Interviewer: What chemical problem does this site on MraZ, a transcriptional regulator from Eubacteriales, pose?

Designer: A binder has to cover leucine, isoleucine and phenylalanine side chains while accommodating the charged and polar groups among them. All structures and outcomes here are computed, not measured.

Interviewer: The target sequence is: MFIGTYQHNIDAKGRVIIPAKFREELGDSFYVTKGLNNCLFVLSAEQWSLFLEKLSSQPISKATNIARFFCAGAAEAVPNAQGRVLIPDTLRKYANLDKDVTVIGSGNRVEIWNTDSWNDYLSAQNQSSILDAMELLGI

The starting 64-residue minibinder is: SEEEEESLSEEEVEEAIVLLRVLAPDEVVRRIERRARSRRRLARFARIFLRAEFRDPVEAIRRQ

Modelled complex:
Amino acid sequence: MFIGTYQHNIDAKGRVIIPAKFREELGDSFYVTKGLNNCLFVLSAEQWSLFLEKLSSQPISKATNIARFFCAGAAEAVPNAQGRVLIPDTLRKYANLDKDVTVIGSGNRVEIWNTDSWNDYLSAQNQSSILDAMELLGI
Amino acid sequence: SEEEEESLSEEEVEEAIVLLRVLAPDEVVRRIERRARSRRRLARFARIFLRAEFRDPVEAIRRQ
């Protein structure tokens, strides 16, 4: 279970600190890929395997675009001694990672955001949409 | 919006359902599938749930 919000930076070499709290559950290596809000998803090896299994259980013709979106640019990441991981250039451009970075826990995964994009997402969040989803689930 | 969901192509309907099944917790998927009486209804419910986290997940996938 990943929870919390951390402010960090991307360095000149394209590396981002993954908080130690998150690294405890992510393990020694993990996967980074595109997220849906122009963020990056970070998944443990176990969560990545589960995601691929779920995807492969869908009819191939229905899942092709989704598989391309998440898998084509995915990269295995191994943090260095300081907990920094290299974000490949294509993923940095997708998520606009150029200075301030916000790293969050989102339950089953970690997400890496451009900090301004994260703040814009939060300010644009529609409370009505959240309440609709809660009502759909019976909460 | 409901108007946008009712104008979804068959491909958009299928993509919303697949996104729900692969991104949402299994318990959430089961609850939503029990309530939906049709594939278009399931896609509508999927978009409601996914929109709480994502702006327009079906459109984002299609633009890639």

How do they meet?

Designer: The binder's first helix lies against target Phe51, Leu55, Lys62 and Ile66. Its second and third helices meet Leu136 and Leu137, and its fourth reaches Leu36 and Phe69. Each variant is compared with the template, the best design so far.

Interviewer: Take binder Glu11→Asp, in the first helix, where the glutamate has no steady target contact.

Designer: The prediction is essentially unchanged. Asp11 forms a salt bridge with target Lys62, but binder Val28 and Ala52 lose contacts, which may offset it. The template stays.

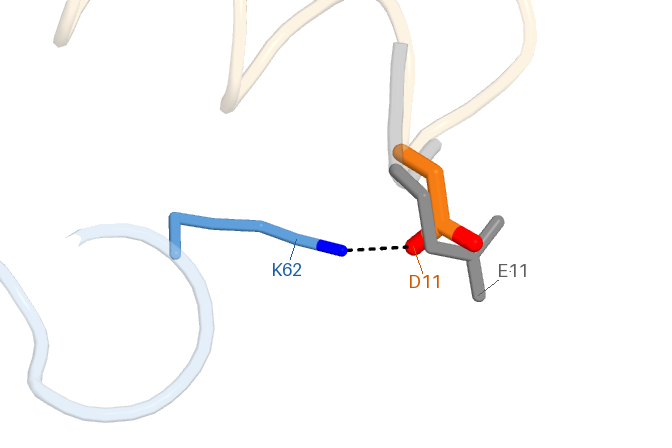
Glu11→Asp beside target Lys62, with the old side chain gray, the new one orange and target residues blue. Each close-up shows one of several predicted models, with close polar atoms joined by dashes; the text goes by what most predictions agree on, which may be fewer bonds.

Interviewer: What about Phe49→Tyr with Arg55→Gly? Phe49, in the third helix, touches target Leu137, and Arg55, in the following loop, hydrogen-bonds through its backbone to target Asn37.

Designer: The pair comes out level and is not kept. Tyr49 still meets Leu137. Gly55 only grazes Asn37, but binder Phe54 gains a backbone bond there, perhaps compensating.

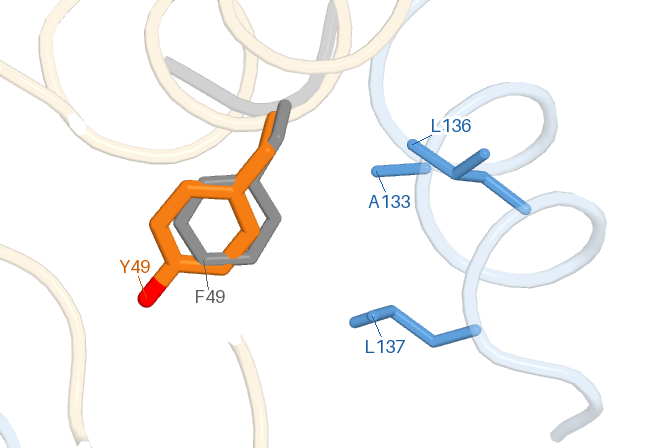
Phe49→Tyr with target Ala133, Leu136 and Leu137.

Interviewer: And Phe49→Tyr alone, at that same Leu137 contact?

Designer: Again the prediction hardly moves, so Phe49 stays. The ring keeps its partner, and the added hydroxyl appears to offer nothing useful.

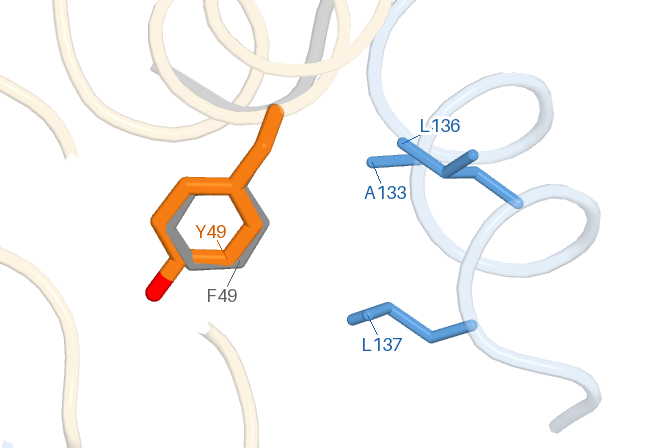
Phe49→Tyr as a single swap, near target Ala133, Leu136 and Leu137.

Interviewer: Consider Leu19→Ile with Glu53→Asp. Leu19, in the first helix, touches target Ile66. Glu53, in the third, has a salt bridge to Arg109 and backbone bonds to Asn37 and Tyr121.

Designer: It is a computed tie, and neither swap is kept. Ile19 retains Ile66, while the shorter Asp53 has no steady contact. The binder shifts, and new contacts, including a salt bridge from its Glu14 to target Lys62, may make up the loss.

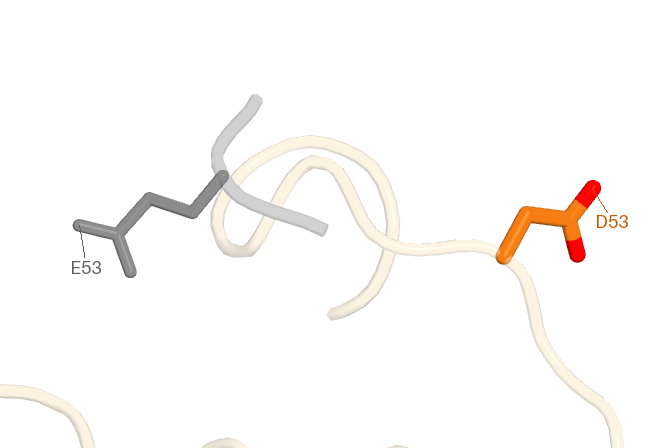
Glu53→Asp, with the old binder laid onto the new pose and no target residue close enough to draw.

Interviewer: What of Glu14→Gly with Val22→Ser, both in the first helix? Glu14 touches target Lys62, and Val22 sits against Phe51, Lys54 and Leu55.

Designer: This is computed to be unfavorable, and the model cannot place the binder reliably. Glycine may loosen the helix, and serine suits a hydrophobic patch poorly, but their effects cannot be separated.

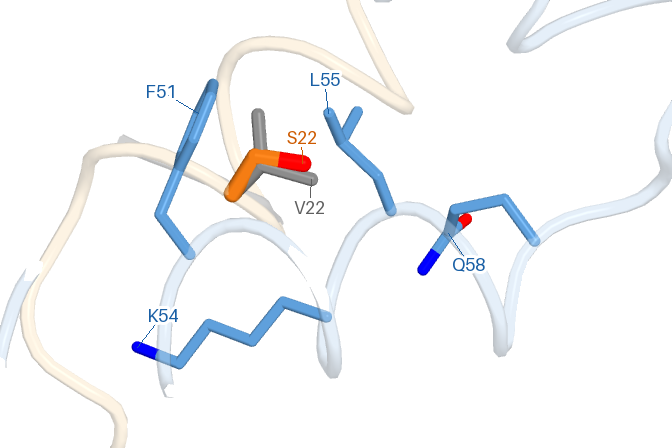
Val22→Ser with target Phe51, Lys54, Leu55 and Gln58.

Interviewer: On that helix, Val18 touches target Gln58 and Ile66. What does Val18→Tyr do?

Designer: It makes no appreciable difference to the prediction. Tyrosine adds Leu55, Ile60 and Ala63 as neighbors and hydrogen-bonds to the Leu55 backbone. However, binder Glu53, Phe54 and Ile61 each lose a contact, possibly cancelling the gain. Val18 remains.

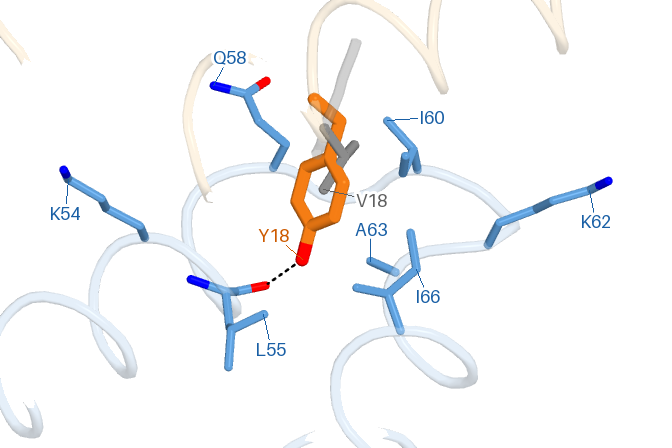
Val18→Tyr among target Leu55, Gln58, Ile60, Ala63 and Ile66.

Interviewer: In the fourth helix, Ala60 only brushes target Leu36 and Phe69. How does Ala60→Gln fare?

Designer: It comes out ahead in the prediction and becomes the template. Gln60 lies against Leu36 and Asn37 and hydrogen-bonds to both the backbone and side chain of Asn37. Its length and amide probably suit this partly polar edge. Elsewhere, binder Glu11 gains a salt bridge to target Lys62.

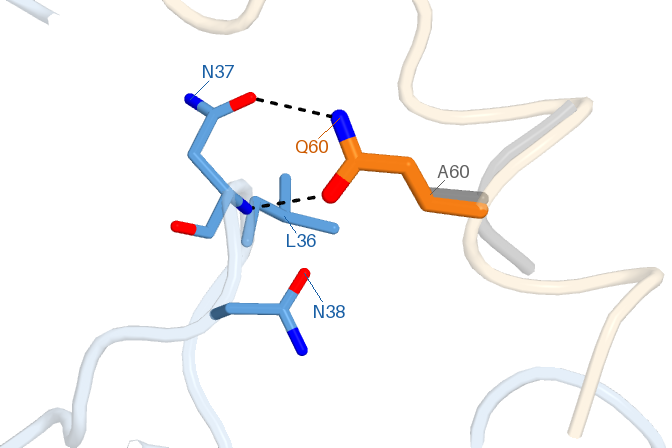
Ala60→Gln with target Leu36, Asn37 and Asn38.

Interviewer: What about Val28→Ile, in the second helix, where valine touches target Leu137?

Designer: That falls behind in the prediction. Isoleucine touches the same leucine, so the extra carbon finds no new partner. The first helix rearranges its contacts and loses the Glu11 salt bridge, but the cause is unclear.

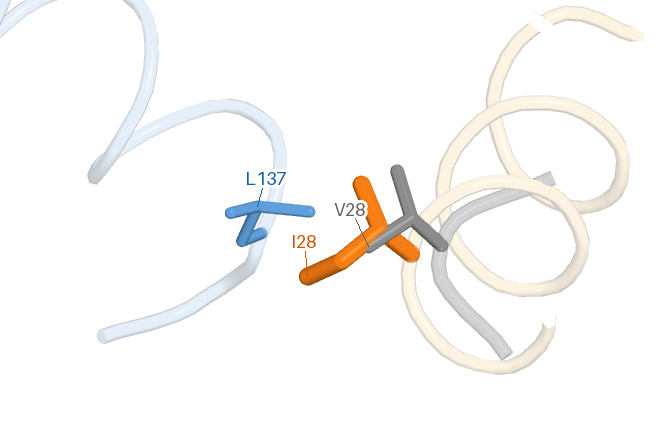
Val28→Ile beside target Leu137.

Interviewer: Take Arg31→Trp with Gln64→Tyr. Arg31, in the second helix, touches target Leu137 and hydrogen-bonds to its backbone. Gln64, at the binder's end, has no steady contact in this template.

Designer: Together they are computed to be unfavorable. Trp31 meets Leu136 and Leu137, and Tyr64 meets Phe69 and Tyr94, but the backbone bond disappears. That loss may outweigh the aromatic packing, though neither swap is isolated.

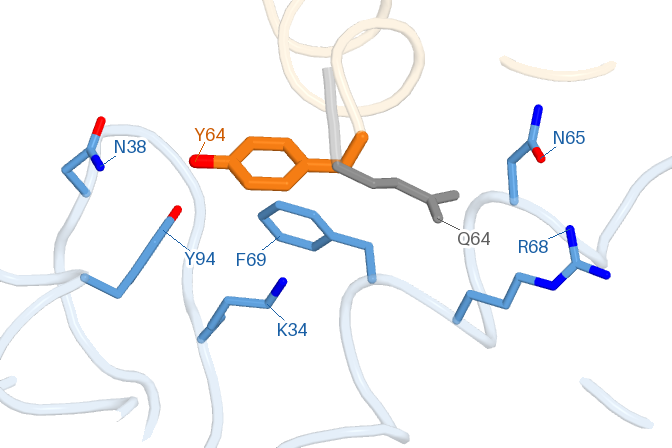
Gln64→Tyr near target Lys34, Phe69 and Tyr94.

Interviewer: And Ile32→Val? This second-helix isoleucine touches both target Leu136 and Leu137.

Designer: The prediction puts it behind the template. Valine reaches only Leu136, suggesting that isoleucine's extra length is needed to span the pair.

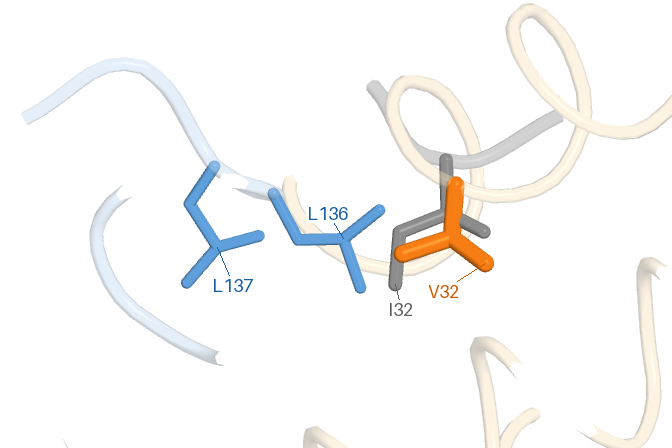
Ile32→Val with target Leu136 and Leu137.

Interviewer: A turn further along, Arg35 touches target Leu136 and hydrogen-bonds to the Glu135 and Leu136 backbone. What happens with Arg35→His?

Designer: It is computed to be strongly unfavorable. Histidine makes no steady contact. It probably lacks the reach that lets arginine donate hydrogen bonds to the carbonyls at the end of this target helix.

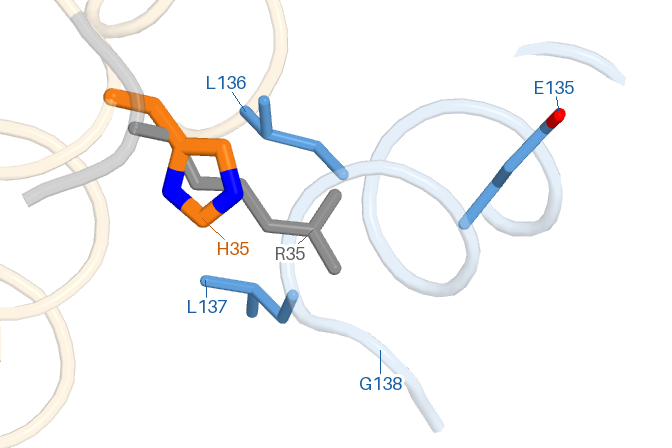
Arg35→His near target Glu135, Leu136, Leu137 and Gly138.

Interviewer: How about Gln60→Glu, where glutamine touches target Leu36 and bonds to Asn37 through both backbone and side chain?

Designer: It comes out behind in the prediction. Glutamate keeps Leu36 and the backbone bond but loses the bond to the Asn37 side chain. The two residues are similar in shape, so the likely difference is that an amide is neutral and can donate hydrogen bonds.

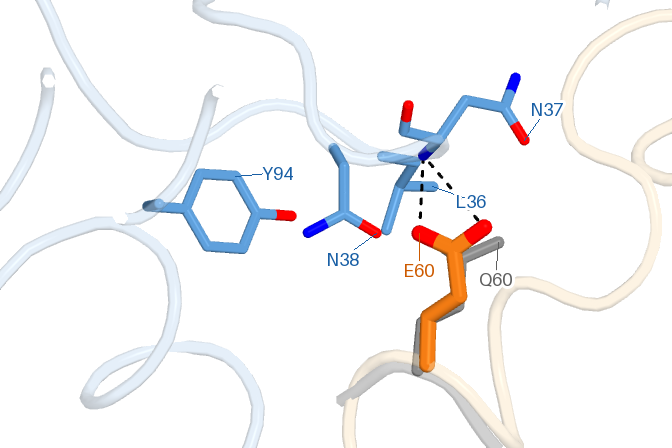
Gln60→Glu with target Leu36, Asn37, Asn38 and Tyr94.

Interviewer: Consider Glu11→Asp with Phe45→Asn. Glu11 now pairs with target Lys62, and Phe45, in the third helix, touches Leu136.

Designer: This variant is computed to be favorable, and both swaps enter the template. Asp11 keeps the salt bridge and Asn45 still touches Leu136, so the contacts do not explain the gain. Asp11 alone was neutral, which hints at Asn45, but that was on a different template.

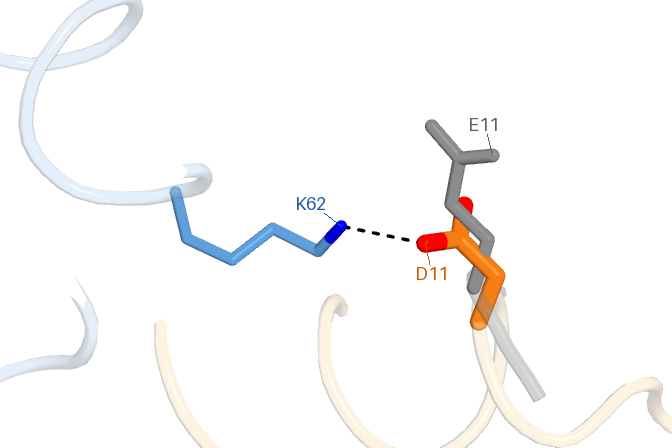
Glu11→Asp beside target Lys62, in the variant that also carries Phe45→Asn.

Interviewer: What does Leu19→Trp do at the contact with target Ile66?

Designer: It trails the template in the prediction. Trp19 still touches only Ile66, while binder Ile61 loses that residue and gains Leu36. The bulky ring may crowd a space that accommodates leucine or isoleucine.

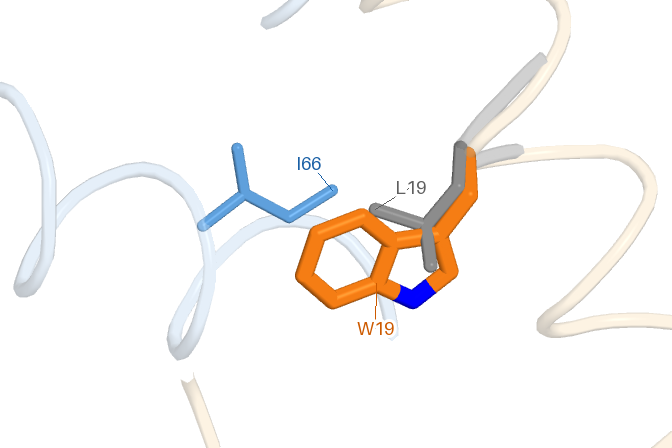
Leu19→Trp beside target Ile66.

Interviewer: And Asn45→Val, where asparagine touches target Leu136?

Designer: That comes out far behind in the prediction. Valine touches Leu136 too, as phenylalanine did, so local contacts offer little explanation. Its branching near the backbone may fit this helix poorly, and binder Glu15 and Val18 lose touch with target Lys62.

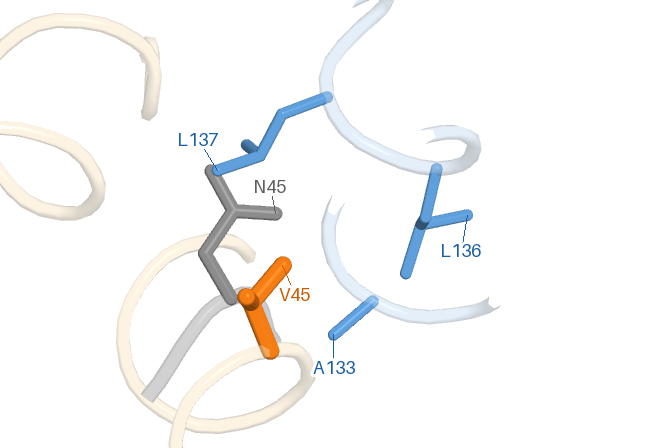
Asn45→Val with target Ala133, Leu136 and Leu137.

Interviewer: What about Ser9→Thr, in the loop before the first helix, where serine has no steady target contact?

Designer: The computed result is about the same. Threonine makes no steady contact either, which probably explains it. Ser9 stays.

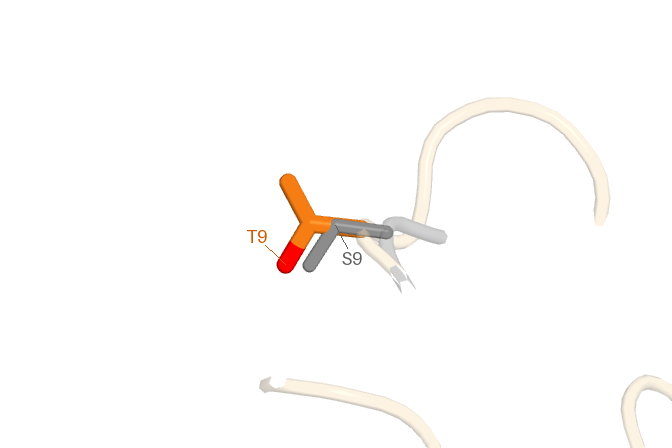
Ser9→Thr, with no target residue close enough to draw.

Interviewer: In the first helix, Glu15 touches target Lys62. How does Glu15→Trp fare?

Designer: It comes out ahead in the prediction and is kept. Trp15 lies against Lys62, Asn65 and Ile66, and binder Ile61 gains Leu36 and Phe70. The broad ring plausibly covers both the lysine's hydrocarbon stem and the neighboring isoleucine.

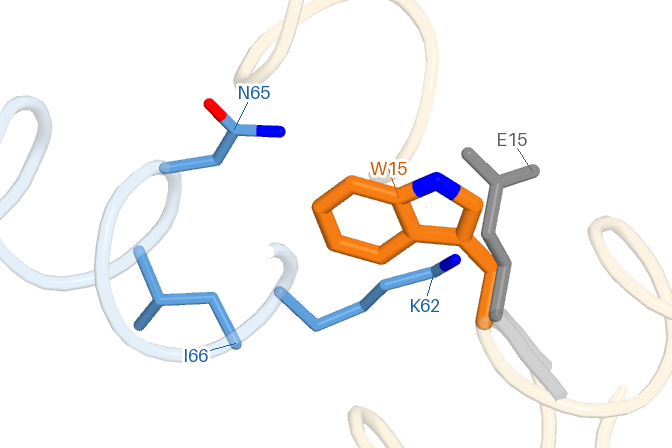
Glu15→Trp with target Lys62, Asn65 and Ile66.

Interviewer: Which design is best overall?

Designer: The one carrying Glu11→Asp, Glu15→Trp, Phe45→Asn and Ala60→Gln. It is far ahead of the start in the prediction, with a confidently modelled interface.

Its sequence is: SEEEEESLSEDEVEWAIVLLRVLAPDEVVRRIERRARSRRRLARNARIFLRAEFRDPVEQIRRQ

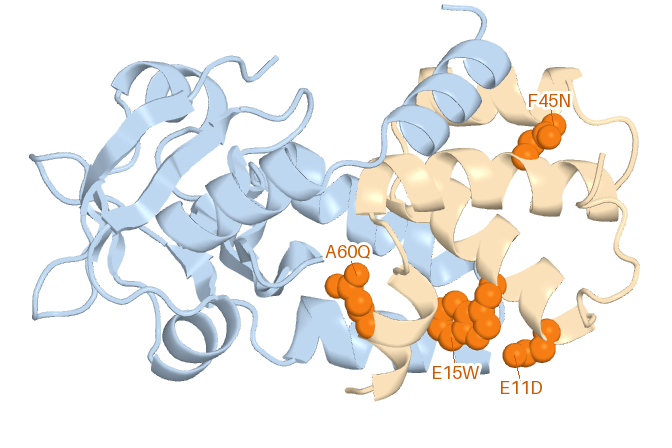
The final complex, with the target pale blue, the binder pale orange and side chains that differ from the start as orange spheres.

Interviewer: What does this target want from a binder?

Designer: The predictions favor hydrophobic coverage with well-placed hydrogen bonds at its edges. On the binder's first helix, that means tryptophan at 15 over target Lys62 and Ile66, a medium aliphatic residue at 19, and valine at 22 against Phe51 and Leu55. Acidic residues at 11 and 14 pair with Lys62.

Around target Leu136 and Leu137, they favor binder Val28, Ile32 and Asn45, with either phenylalanine or tyrosine at 49. Arginines at 31 and 35 reach the target backbone, and the evidence is clearest for Arg35. Near target Leu36 and Asn37, they favor a neutral amide at binder position 60, beside the broad hydrophobic contact of Ile61.

They disfavor shortening the side chain at 32 or 35, adding bulk at 19 or 28, valine at 45, an acid at 60, and Gly14 combined with Ser22. Extra contact is not enough in these models when it comes at the expense of contacts already in place.